The surface this nanobody covers is a patchwork of helices and loops on a peptidoglycan binding-like domain-containing protein from Paracoccaceae. It offers a tryptophan, a methionine and several aliphatic side chains, mixed with polar and acidic groups.

Target sequence: MINRRNILISAPAALLCAHAATAQSAGVTVEEVRAVFEQRDRGTRMMAQRGLQGEGYYTGPIDGAWGPGTAEAYRKLIASPRYQRHASGWTWSREAQVIDTLLFLNSDAFL

Starting nanobody: DVQLVESGGGLVQPGGSLRLSCAASESIVSRYAMAWYRQGPGEQRELVAVIYLGDIQLYADSVKGRFTISRDNAKNMVYLLMSNLRPEDTAVYYCNRYYGEPWGQGTQVTVSS

The two are predicted to dock like this:
């Protein structure tokens, strides 16, 4: 049951092996997160950075600017076991997954 | 512990509307992303909508355009306005902090002619 299955009927299901969580399965990338981050107003961008800071992923300024520190914080978040458990329950479109990744840390996940 | 009380469910015909309410114990609605989930008969509980801090909202594809999540921080309330309801929306609906526990009793929504 290679996860493949939440989907695909007419598609050749799993021709490809793991592409390492590619396919569908490819995980959200830092570049995708940057794209949606830059589309948000500054208050929302700063809020995303505060979530990363509160969980120890980010130590830079809370200024709404995407720099190497913000990129590294999201890379660490996306690689983390907690994020992976969170993401494993998604039934969302890819666009929604990217937005959730951007804002995930402003949720209850970190009480 | 957090207490969550969902209400507003009922029997409605296809195409109809309902507004669900969720009363939460103090101070969680203004401090956390909140979500509605639903569970149909024999199904897993699934995420329906999320409202993040900053009032950004996401919806499952199956309800996008028909459902609206909102909250009232002063009253510690979360709402789900459901319109153009379909039989497949029949489920028990739950609210919670996004990825929170424990769960309330839920409120039943039944869409049937």

Numbering is sequential along each chain and follows no antibody scheme. All structures and binding changes here are computational predictions, not measurements.

At the start, the binder's CDR2 supplies most of the nonpolar contact: L53 meets target M47, I56 meets target T44 and L103, and L58 lies against target W92, A96, I99 and D100. Binder Y52 in CDR2 and Y98 in CDR3 both hydrogen bond to target D100, while binder Y99 bonds to target H86. Each trial is compared with the working design, the best so far.

Trial 1, L53F/L58I/Y99G, is predicted to strengthen binding. Binder F53 and I58 keep their predecessors' partners, whereas G99 gives up the hydrogen bond to target H86. Binder D61 gains contact with target W92, and binder A33 loses target S107. The H86 bond thus appears dispensable, but the contacts do not reveal which edit helps. All three carry forward.

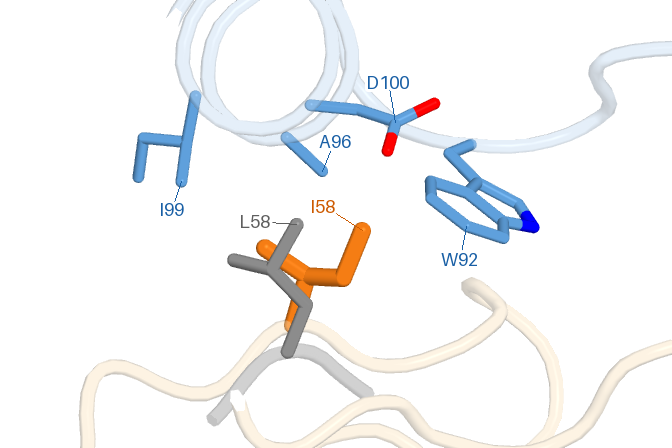
Binder L58I beside target W92, A96, I99 and D100, with the old side chain gray, the new one orange and target residues blue. These views use one predicted model apiece and draw its polar contacts as dashes; the discussion ignores those that don't recur across predictions.

Trial 2, F53L/G54M, is favored by the calculation. The restored leucine still touches target M47. Where glycine had no steady contact, binder M54 now reaches target G43 and M47, and its flexible, nonpolar side chain plausibly covers more of that helix. Binder K64 also gains a salt bridge to target E95. Neither edit is tested alone, and both join the working design.

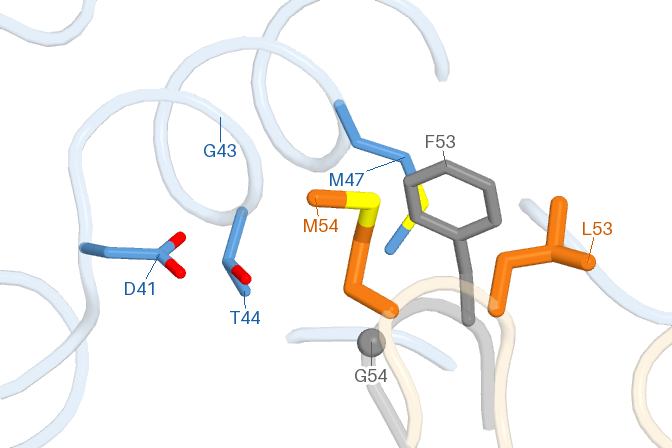
Binder G54M/F53L near target G43, T44 and M47.

In trial 3, I56V/Q57E is predicted to be helpful. In CDR2, the smaller V56 keeps target L103 but releases T44, and position 57 has no steady contact before or after. Binder Y52 now rests against target D100 as well as bonding to it. These modest differences do not clearly explain the gain. Both edits are kept.

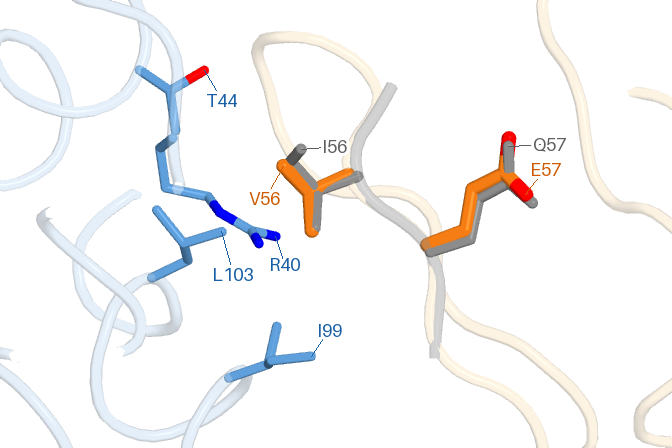
Binder I56V/Q57E with target R40, T44, I99 and L103.

Trial 4, M54G/V56I/Y98R, is predicted to weaken binding greatly. Binder M54, which in the working design covers target G43, T44 and M47, gives way to a glycine that only grazes M47. Binder R98 forms a salt bridge with target D100, but the pose shifts and binder K64 loses its bridge to target E95. A new charge pair evidently need not improve the whole interface. The edits are dropped.

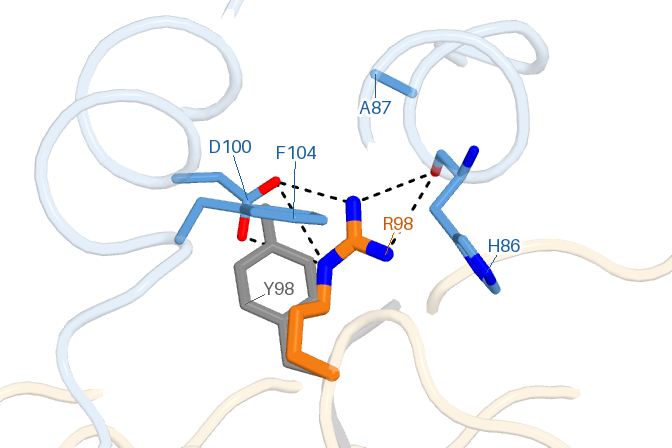
Binder Y98R near target H86, D100 and F104, with the old binder laid onto the new pose.

Trial 5, V29I/M54G/G99Y, is strongly disfavored by the calculation and is discarded. Position 29 in CDR1 has no steady contact either way. Binder Y99 recovers its hydrogen bond to target H86, while G54 leaves the target's G43, T44 and M47 nearly bare. That lost packing is a likely cost, though the tyrosine may contribute.

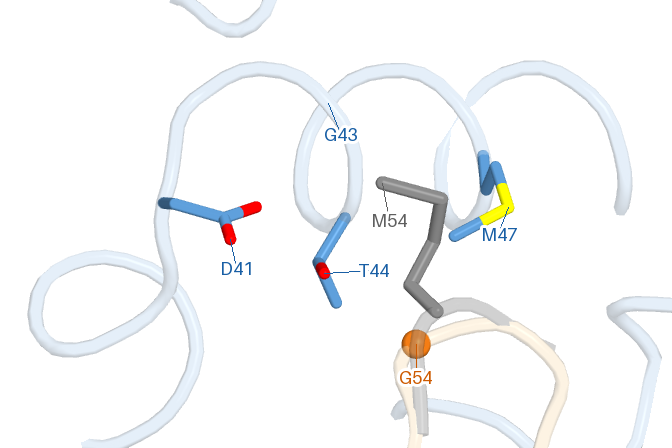
Binder M54G beside target G43, T44 and M47.

For trial 6, M54G/I58L/Y98R, the prediction is much weaker binding. Binder L58 keeps target W92, A96 and I99, exchanging W90 for D100. Otherwise this echoes trial 4: the methionine's contacts largely vanish, binder R98 pairs with target D100, and the pose moves. The repetition casts suspicion on the two shared edits without separating them. The working design stands.

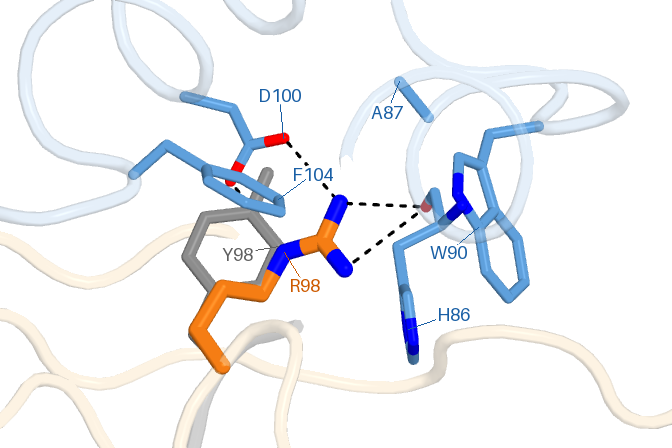
Binder Y98R near target H86, W90, D100 and F104, with the old binder superimposed on the new pose.

Trial 7, Y59W/G99T, is predicted to be very harmful. Binder Y59 in CDR2 only brushes target W92, and W59 finds no steady partner. Binder T99 grazes target H86, while neighboring Y98 trades contact with target S107 for H86. A branched side chain replacing glycine may distort CDR3, but the contacts hardly account for so large a loss. Neither edit stays.

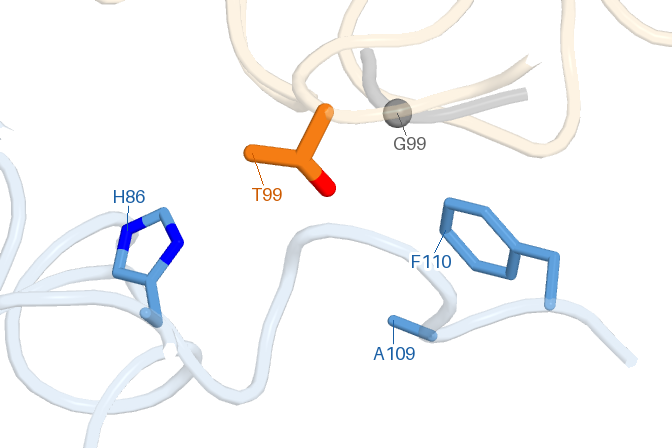
Binder G99T with target H86, A109 and F110.

Trial 8, Y52N/L53A/Y59S, is heavily disfavored by the calculation. No reliable pose emerges, so only the old contacts can be read. Asparagine may be too short to replace binder Y52 against target D100 and L103, and alanine offers target M47 less surface than leucine does. The edits are set aside.

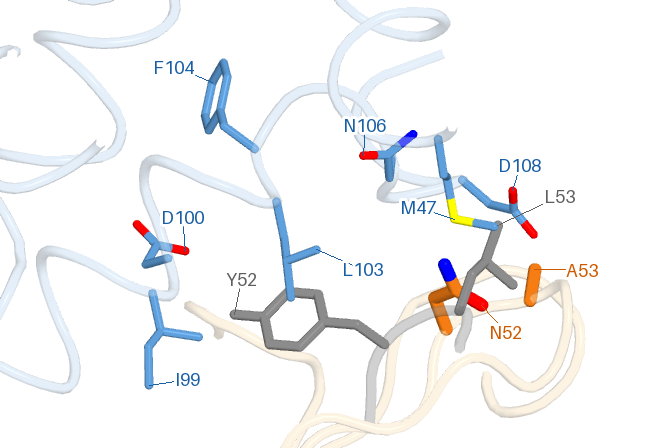
Binder Y52N/L53A with target M47, D100 and L103.

In trial 9, Y59F/Y98M/G100F is predicted to weaken binding sharply. Binder M98 touches target F104 but lacks the tyrosine's bond to D100, and F100 in CDR3 reaches target R82 and L105. As the pose moves, binder M54 loses target G43 and T44, and binder K64 loses its salt bridge. The new nonpolar contacts apparently cannot compensate, and the working design is unchanged.

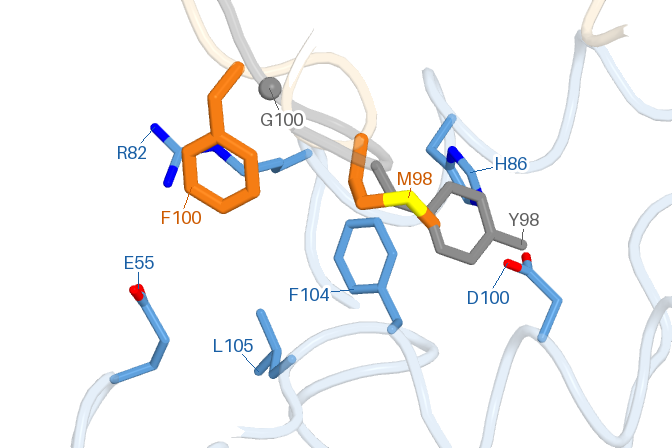
Binder Y98M/G100F near target R82, D100, F104 and L105, with the old binder laid onto the new pose.

Trial 10, I58P/G99P, is predicted to be very harmful and is rejected. The binder cannot be placed with confidence. Binder I58 had nestled among target W90, W92, A96 and I99, whereas G99 hardly met the target. Proline restricts the backbone and removes an amide hydrogen, so either edit could deform its loop.

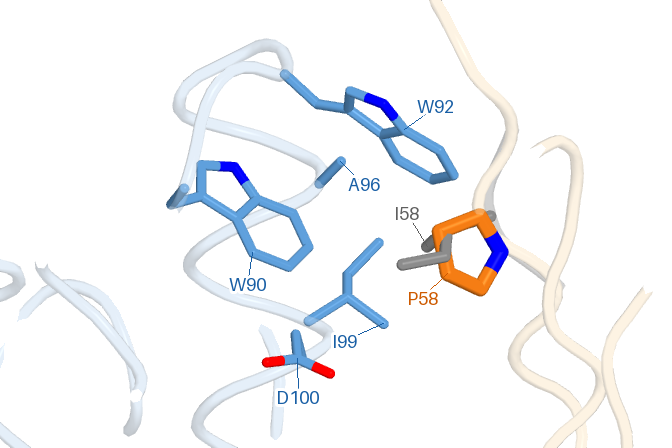
Binder I58P near target W90, W92, A96 and I99, with the variant laid onto the earlier pose.

Trial 11, V29I/M54G/G99H, is strongly disfavored by the calculation. Binder H99 bonds to target H86 and touches F110, I29 makes no steady contact, and G54 again surrenders most of the methionine's packing. As in trial 5, added contact at binder position 99 fails to rescue a design lacking M54. Nothing carries forward.

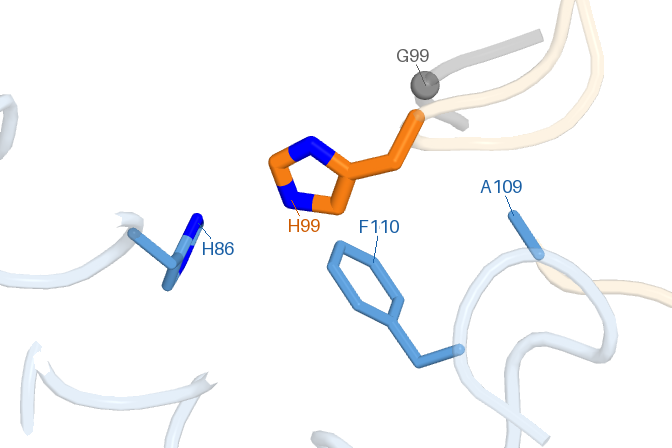
Binder G99H beside target H86, A109 and F110.

Trial 12, L53K/Y59R, is predicted to weaken binding. Binder K53 still lies against target M47, presumably through its hydrocarbon stem, and R59 skims target W92 as tyrosine did. Binder Y52 loses its packing against target D100. Placing charges beside nonpolar groups may carry a cost, though the contacts leave this open. Both edits are dropped.

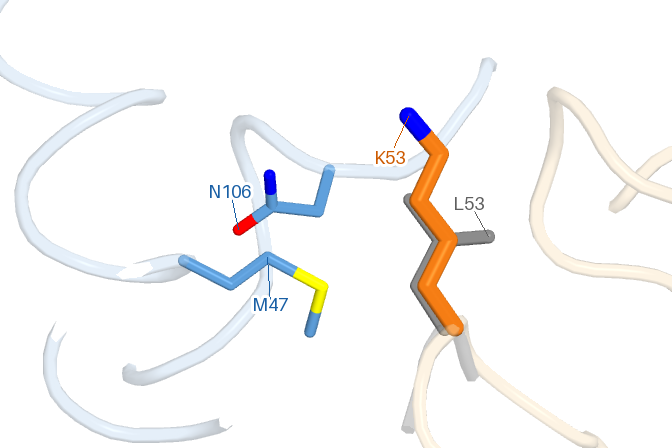
Binder L53K with target M47 and N106.

With L53T/Y59D/Y98A, trial 13 is predicted to weaken binding greatly, and it yields no dependable pose. Alanine cannot reproduce binder Y98's hydrogen bond to target D100 or its broad contact surface. That is a plausible cause, but the edits facing target M47 and W92 could matter too. The working design stays.

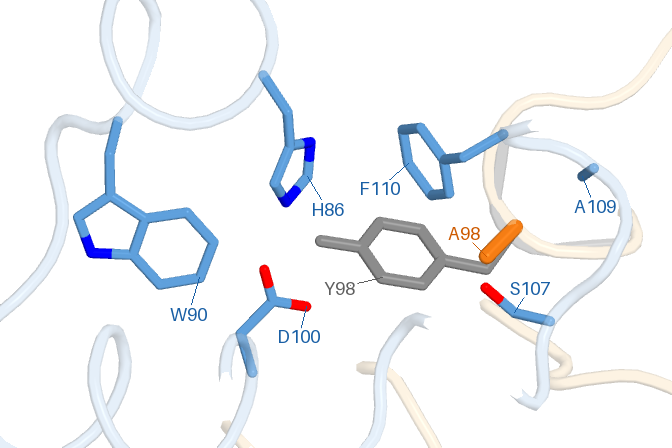
Binder Y98A near target H86, D100 and S107, with the variant placed on the earlier pose.

Trial 14, A33L/L53I/V56R, is heavily disfavored by the calculation and is not kept. Its pose is uncertain. In the working design, binder A33 in CDR1 touches target S107, L53 touches target M47, and V56 touches target L103. Leucine may crowd the first site, and arginine would bring bulk and charge to the last.

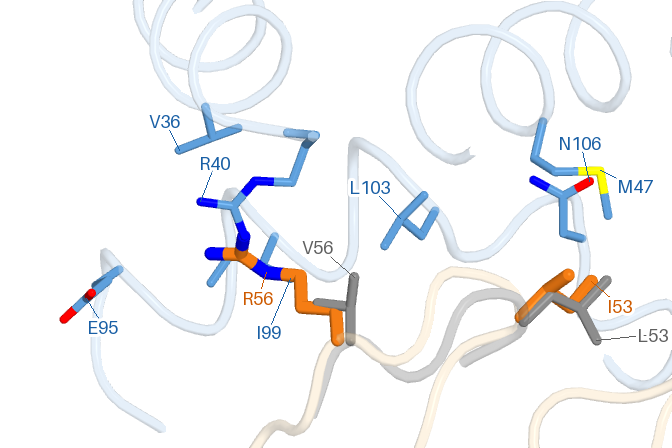
Binder V56R/L53I near target R40, M47 and L103, with the variant laid onto the earlier pose.

In trial 15, Y59A/Y98Q is predicted to be very harmful. Binder Q98 hydrogen bonds to both target D100 and S107, and A59 remains marginal against target W92, yet the pose shifts. Hydrogen bonding alone seems insufficient, and one or both tyrosine rings may help hold the binder in place. The edits are discarded.

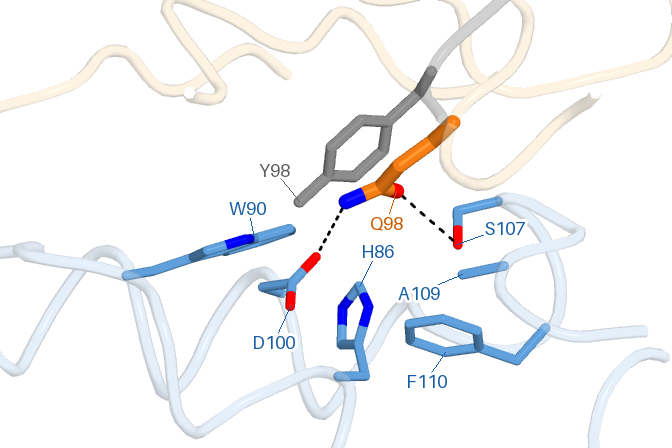
Binder Y98Q with target H86, W90, D100 and S107.

Trial 16, Y52I/L53F, is strongly disfavored by the calculation, with no trustworthy pose. Isoleucine cannot make binder Y52's hydrogen bond to target D100. Since F53 was accommodated in trial 1, the lost tyrosine is the likelier cause, although F53 now has M54 beside it. Neither edit is retained.

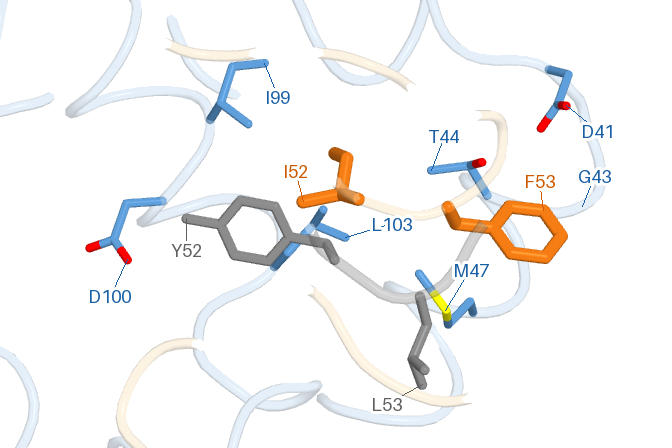
Binder L53F/Y52I near target M47, D100 and L103.

For trial 17, Y59I/R97D, binding is predicted to be much weaker, so the working design stands. Neither position has a steady contact before or after. Still, the pose moves, binder M54 loses target T44, and binder Y98 loses target S107. The effect may be indirect, perhaps because reversing a charge in CDR3 disturbs the loop.

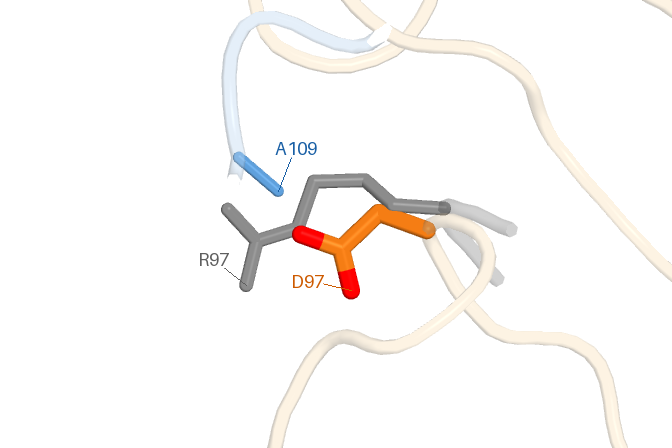
Binder R97D with target A109.

Trial 18, L53Q/Y98L, is predicted to weaken binding severely. Binder Q53 keeps target M47 and adds N106, but L98 only grazes target D100, and its side chain cannot hydrogen bond. In the altered pose, binder M54 loses target T44 and binder K64 loses target E95. This again suggests an anchoring role for Y98. The edits are dropped.

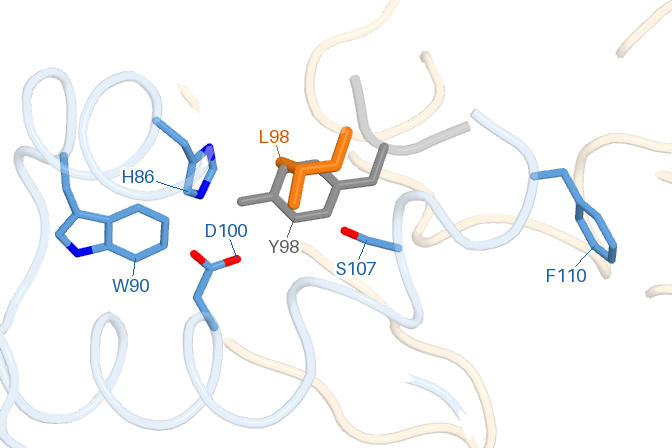
Binder Y98L beside target H86, D100 and S107.

The best design overall comes from trial 3. It differs from the start by G54M/I56V/Q57E/L58I/Y99G and is predicted to bind far more strongly, with a confidently modelled interface.

Final nanobody: DVQLVESGGGLVQPGGSLRLSCAASESIVSRYAMAWYRQGPGEQRELVAVIYLMDVEIYADSVKGRFTISRDNAKNMVYLLMSNLRPEDTAVYYCNRYGGEPWGQGTQVTVSS

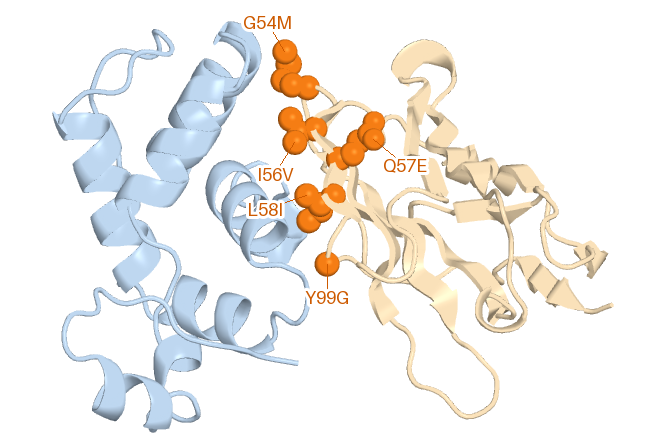
The whole final complex, with the target pale blue, the binder pale orange and side chains that differ from the start as orange spheres.

Against this target, the predictions favor a binder that holds target D100 with two tyrosines, Y52 and Y98, each combining a hydrogen bond donor with a broad ring. Around them, they favor nonpolar CDR2 side chains: L53 against target M47, a long M54 across target G43, T44 and M47, a compact V56 against target L103, and I58 among target W90, W92, A96 and I99. Framework L47 and A60 add to the cover on target W92, binder K64 pairs with target E95, and the binder's small A33 sits against target S107. Glycine appears to suit binder position 99 despite making almost no contact.

The predictions argue against replacing either anchoring tyrosine, trimming M54 to glycine, introducing proline at binder position 58 or 99, or putting charges at the nonpolar contacts. Every variant that replaces binder Y59 is also disfavored, although it scarcely reaches the target. Because the edits always come in groups, these assignments are inferences. Taken together, they favor keeping the tyrosines and their surrounding nonpolar packing over adding contacts that displace the binder.